Reshaping a minibinder against a DUF397 domain-containing protein

The starting design is a 70-residue minibinder that lays two helices against a DUF397 domain-containing protein from Actinomycetes. All structures and outcomes here are computed, by comparing predicted interfaces, and none is measured.

Target: MRQYAKATRSGNGNCVEWAVERDGVHVRDSKDPAGPELRFTHAEWAALTAAAATATPHPAITPTPTTTTLTRAGRSLRFTPAEWSAFTHAAATGECARQPQT

Starting binder: SKEEELRELLRRFRRGARIYMYTIFSFMEEIAETEDPEEREELIRELRDTLRKAREHFRYYLEKFREIAQ

Modelled complex:
């Protein structure tokens, strides 16, 4: 099964989880591991995480005051401001970075 | 003030640039290490797409910078 990472700031809490694989990056909601899973190419992941880290508009990211919705290919994940903030910090500090596979 | 806005915009630009450059270097290193031609071509395609997205991201910030600085 996929090995999911999460933001260091999330600790044991609910969070964005992502798995960097050879075929791309898979994203899920830790509180719903059987729920929908979003998929991004590595190039798309770089753009998404850059947008998240800089609060730049991005088609996959729909922020509201109470919820950030991440949408891809007709699937959606919803996160609280705290969950999303932990993720944007992880993106800004390099935790989401792609690593070469061996 | 304009100065404060421009400095914040520069901080954001630098942050996004680091993410893109790390990704670009990661692909370049993997391409250099990969011997399988099909896998290498796939990595090159991903690198090209990343470069295109980086260019779009940089253009967004350069335009914002220009708008504030006028």
């Amino acid at each position: 099964m996929r090995q999911y990472a999460k933001a260091t700031r999330s600790g044991n809490g609910n969070c964005v989880e992502w798995a960097v694989e050879r075929d791309g990056v898979h994203v899920r909601d830790s509180k719903d591991p059987a729920g929908p899973e979003l998929r991004f190419t590595h190039a798309e992941w770089a753009a998404l995480t850059a947008a998240a880290a800089t609060a730049t508009p991005h088609p996959a990211i729909t922020p509201t005051p109470t919820t950030t919705t991440l949408t891809r290919a007709g699937r959606s994940l919803r996160f609280t401001p705290a969950e999303w903030s932990a993720f944007t910090h992880a993106a800004a500090t390099g935790e989401c970075a792609r690593q070469p596979q061996t | 003030s304009k100065e404060e806005e421009l400095r914040e915009l520069l901080r954001r630009f630098r942050r996004g640039a680091r993410i893109y450059m790390y990704t670009i270097f990661s692909f370049m290193e993997e391409i250099a290490e990969t011997e399988d031609p099909e896998e290498r071509e796939e990595l090159i395609r991903e690198l090209r797409d990343t470069l295109r997205k980086a260019r779009e991201h940089f253009r967004y910030y350069l335009e914002k910078f220009r708008e504030i600085a006028q």

On the binder's first helix, I19, Y20 and T23 cover an alanine-rich target helix at A46, A47 and A50, while R12 and R15 reach its end near T54. Farther along, binder F27 rests against target H42 and R98, and binder E30 forms a salt bridge with R98, in the target's tail. The second helix contributes K53 beside target A43, E44 and A47, and Y60 and Y61 beside target T56. Each candidate is made from the template, meaning the best design so far.

The first candidate combines E30R, D49Q and T50I, and is predicted to grip the target more loosely than the template does. Binder I50 gains contact with target H42 and A43 as Q49 eases off A43. Position 30, however, trades its salt bridge with target R98 for a positive charge near target R22. Repulsion is a plausible cause, though three swaps share the result.

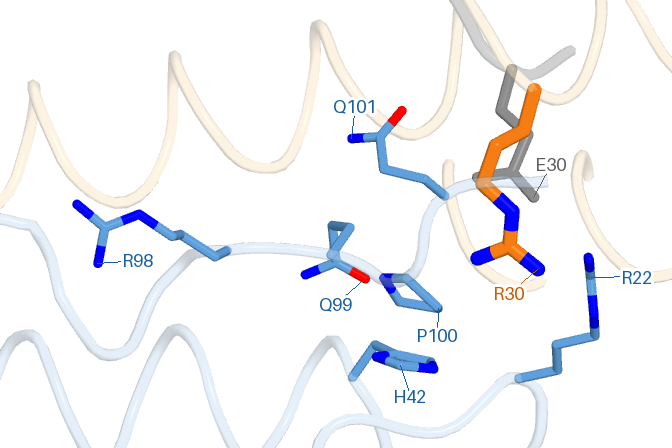
E30R near target R22 and R98, with the old side chain gray, the new one orange and target residues blue. These views use one predicted model apiece and draw its polar contacts as dashes; a bond that most other predictions lack is treated as absent in the text.

In the R15K, Y20F and E46L candidate, predicted recognition of the target is far poorer. In the template, binder R15 and E46 hydrogen-bond to the target backbone at A53 and A43, and Y20 covers the alanine patch. The candidate cannot be placed reliably, so there are no new contacts to explain the drop.

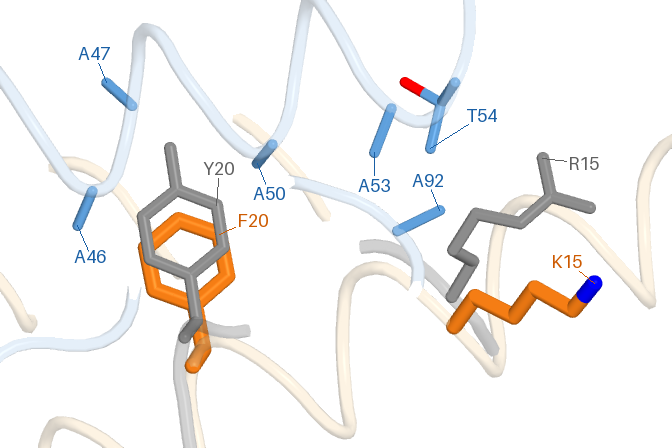
R15K and Y20F laid onto the template's pose, near target A46, A50, A53 and T54.

If you make Y20W and E46F, modelled binding falls sharply. Tryptophan may be too bulky for the alanine patch, and phenylalanine cannot keep the hydrogen bond to target A43, but an uncertain pose leaves both ideas as guesses.

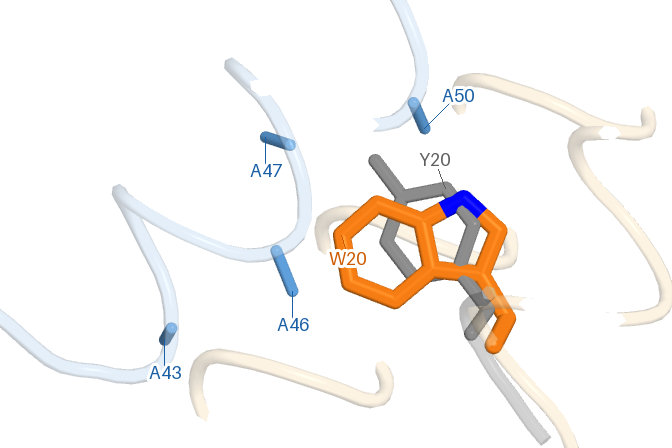
Y20W laid onto the template's pose, beside target A46, A47 and A50.

The modelled complex suggests that E30D alone tightens binding. Aspartate, one carbon shorter, keeps the salt bridge with target R98, adds contact with P100, Q101 and T102, and hydrogen-bonds to the backbone of the last two. Binder S26 and E29 also meet target P100. The shorter acid seems to let the tail settle closer, and this candidate becomes the template.

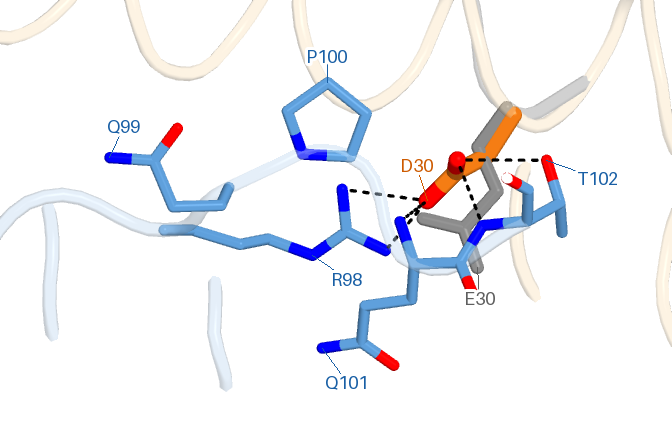
E30D beside the target's tail, R98 to T102.

If the binder is given E46R and K53R, it will likely bind far worse. In the template, E46 bonds to the backbone of target A43, and K53 lies across A43, E44 and A47. Two large cations might crowd this spot, but no dependable pose emerges to confirm it.

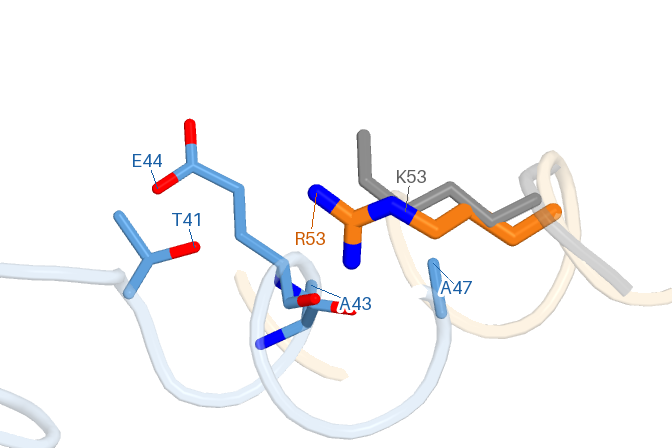
K53R laid onto the template's pose, near target A43, E44 and A47.

Once Y60F is made, the binder is expected to hold the target more loosely. Tyrosine leans on target T56, whereas phenylalanine finds no lasting partner. Since only a hydroxyl is removed, that group probably helps seat the ring against the loop.

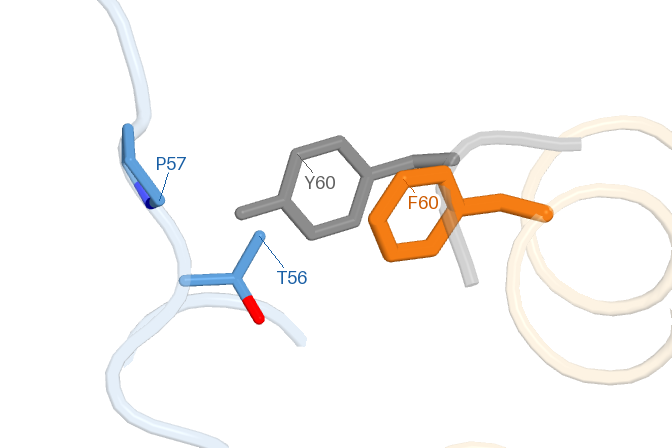
Y60F beside target T56 and P57.

With R12K, R15I and H57F, computed recognition improves over the template. Binder K12 adds a hydrogen bond to the backbone of target T54. I15 gives up arginine's bond to target A53 but stays against T54 and A92, whose methyl groups should suit a nonpolar neighbor. F57 has no stable contact here, where histidine only grazed the target. No single swap can claim the gain, and all three enter the template.

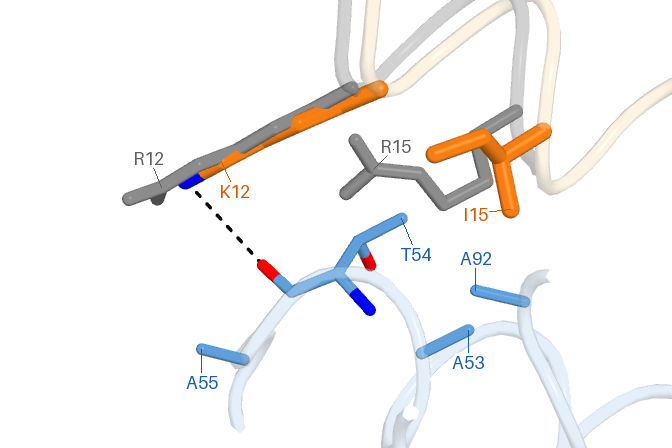
R15I and R12K near target A53, T54 and A92.

Make I19M and E29T, and predicted binding goes down. Methionine keeps target A50 but leaves A46 for C96 and A97, while T29 still meets target P100. Binder K12 also loses its hydrogen bond, so the longer side chain at 19 may be shifting the fit.

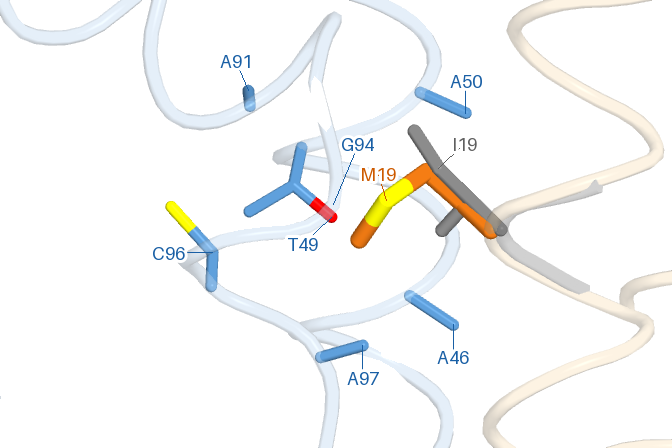
I19M among target A46, A50, C96 and A97.

In the modelled complex, F27Y, L43D and E46D loosen binding greatly. Binder Y27 retains target H42 and R98, D46 remains marginal, and D43 even gains a salt bridge with target R22. Elsewhere, binder K12, T23 and Y60 each lose an interaction. A new charge pair evidently does not guarantee a better interface.

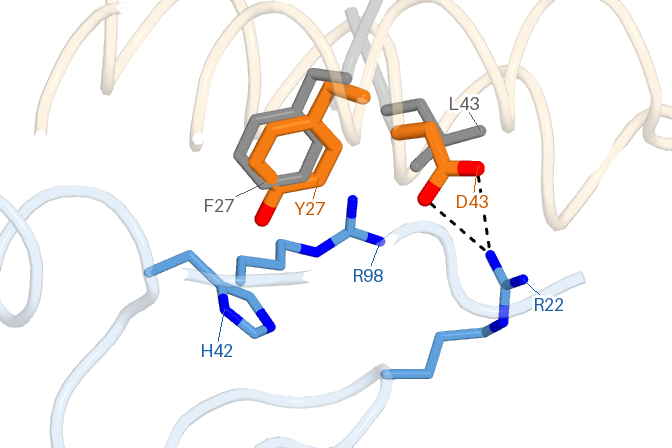
F27Y and L43D near target R22, H42 and R98.

Given D30Y and E39D, the binder will likely bind much worse. Tyrosine merely brushes target Q101, giving up the salt bridge to R98 and the backbone hydrogen bond, and binder S26 and F27 lose tail contacts too. Position 39 was hardly engaged, which makes the loss of D30 the likelier cause.

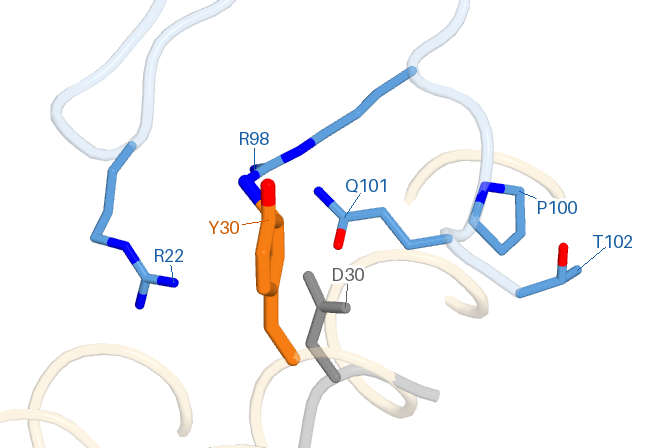
D30Y near target R98, P100 and Q101.

Once Y20L and E33R are made, the binder is predicted to grip more tightly. Leucine sits on target A46 and A50, where tyrosine covered A46 and A47, a reasonable match of aliphatic surfaces. Binder R33 adds hydrogen bonds to the backbone of target Q101 and T102, and binder Y22 gains one to target Q99. Either swap could be responsible, and both are carried forward.

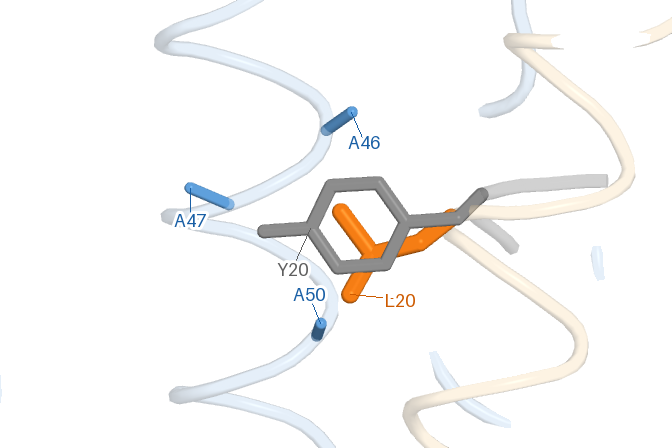
Y20L over target A46, A47 and A50.

In the L20F, F27E and Y60L candidate, predicted recognition is poorer. F20 covers more of the alanine patch, but E27 scarcely reaches target H42 and R98, and L60 lets go of target T56 and P57. Losing two aromatic contacts may outweigh anything gained at 20.

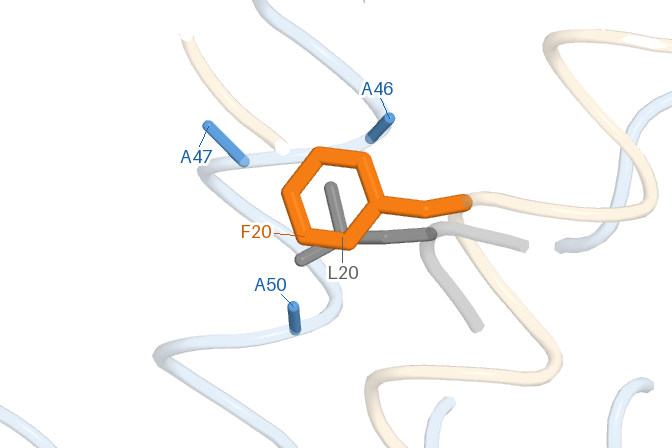
L20F over target A46, A47 and A50.

If you make F27Y by itself, computed binding drops. The ring keeps target R98 but loses H42, and binder E29 and R33 each give up a tail contact. The added hydroxyl appears to disturb the ring's seating, the reverse of the preference at position 60.

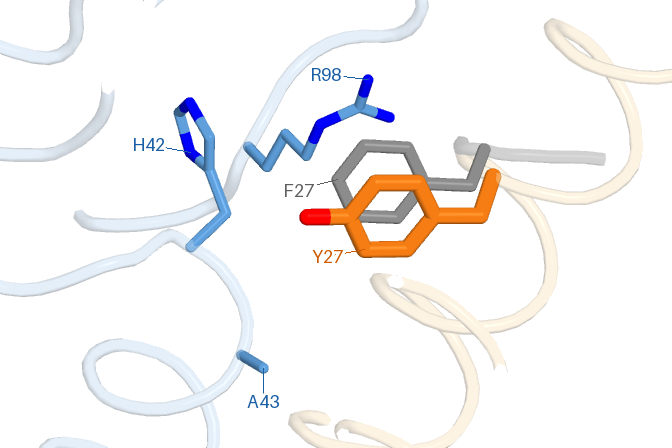
F27Y near target H42, A43 and R98.

Modelling suggests that I19R with D30Q loosens binding severely. The swaps put a charge where isoleucine met target T49 and A50, and remove the charge that paired with target R98. Either could hurt, but the pose is too uncertain to tell.

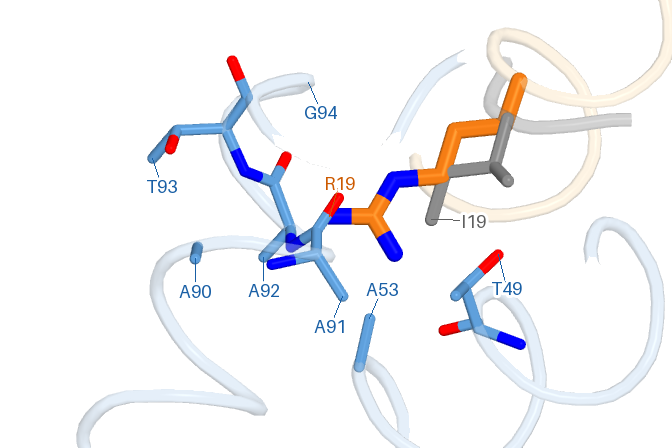
I19R laid onto the template's pose, near target T49, A53 and A92.

With G16F and K53M, the binder will likely bind far worse. F16 reaches target A50, which glycine only skirted, while binder L20 loses both A46 and A50, as though the ring wedges it away. M53 keeps target A43 and A47 but loses E44, a natural partner for lysine.

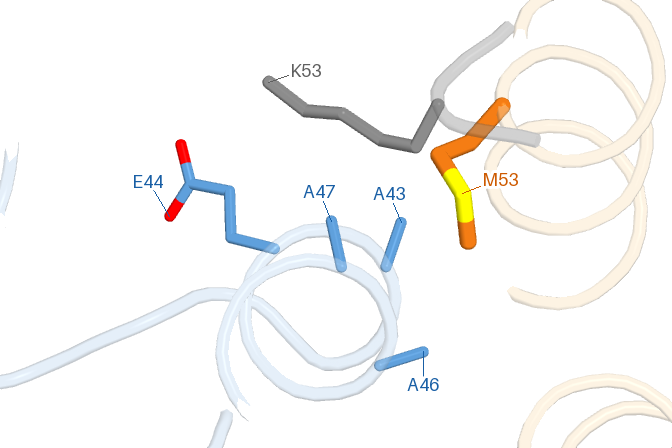
K53M beside target A43, E44 and A47.

Once I19V, D30W and R33L are made, the expected grip is much weaker. Valine preserves the contacts with target T49 and A50. Tryptophan touches target R22, H42, Q99 and P100 but cannot form the salt bridge, and L33 leaves the tail. Bulk seems a poor substitute for those polar bonds.

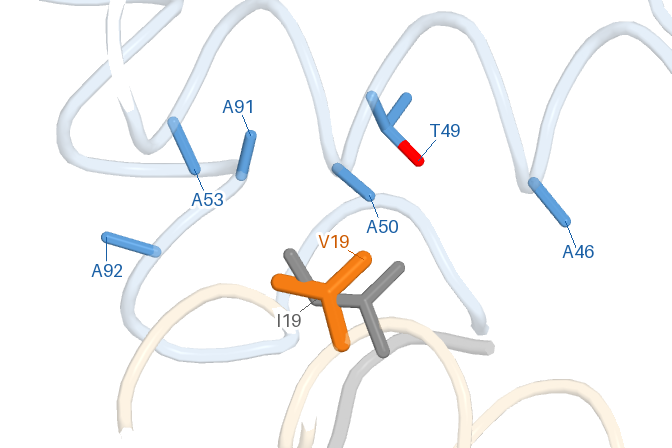
I19V near target T49 and A50.

The best design carries R12K, R15I, Y20L, E30D, E33R and H57F. It has a confidently modelled interface and is predicted to bind far better than the start.

Final binder: SKEEELRELLRKFRIGARILMYTIFSFMEDIARTEDPEEREELIRELRDTLRKAREFFRYYLEKFREIAQ

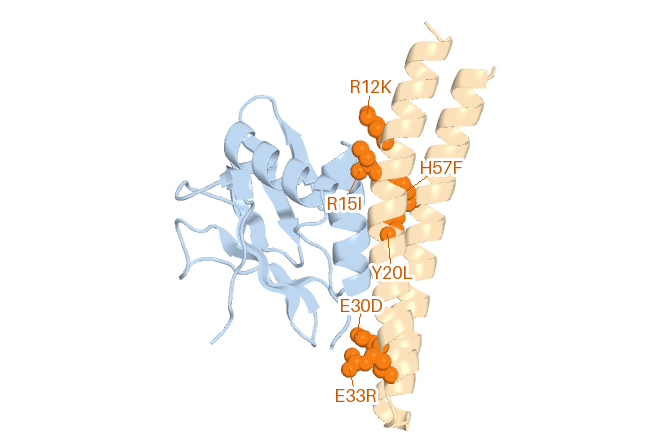
The final complex, with the target pale blue, the binder pale orange and the changed side chains as orange spheres.

The predictions favor a binder that treats two target surfaces differently. Against the alanine-rich helix, they favor medium-sized aliphatic side chains, as in binder I15, I19 and L20, with glycine retained at 16. Binder K12, K53 and Y60 line this area, and F57 meets target A50 in the final model. Against the tail, they favor polar bonds: a short acid at binder position 30 for target R98, supported by Y22, S26 and R33, with phenylalanine at 27 touching target H42 and R98.

The clearest preferences, from single swaps, are aspartate over glutamate at 30, phenylalanine over tyrosine at 27, and tyrosine over phenylalanine at 60. Combined swaps argue more tentatively against removing the acid at 30, adding bulk at 16, placing long or charged residues at 19, and replacing E46 or K53.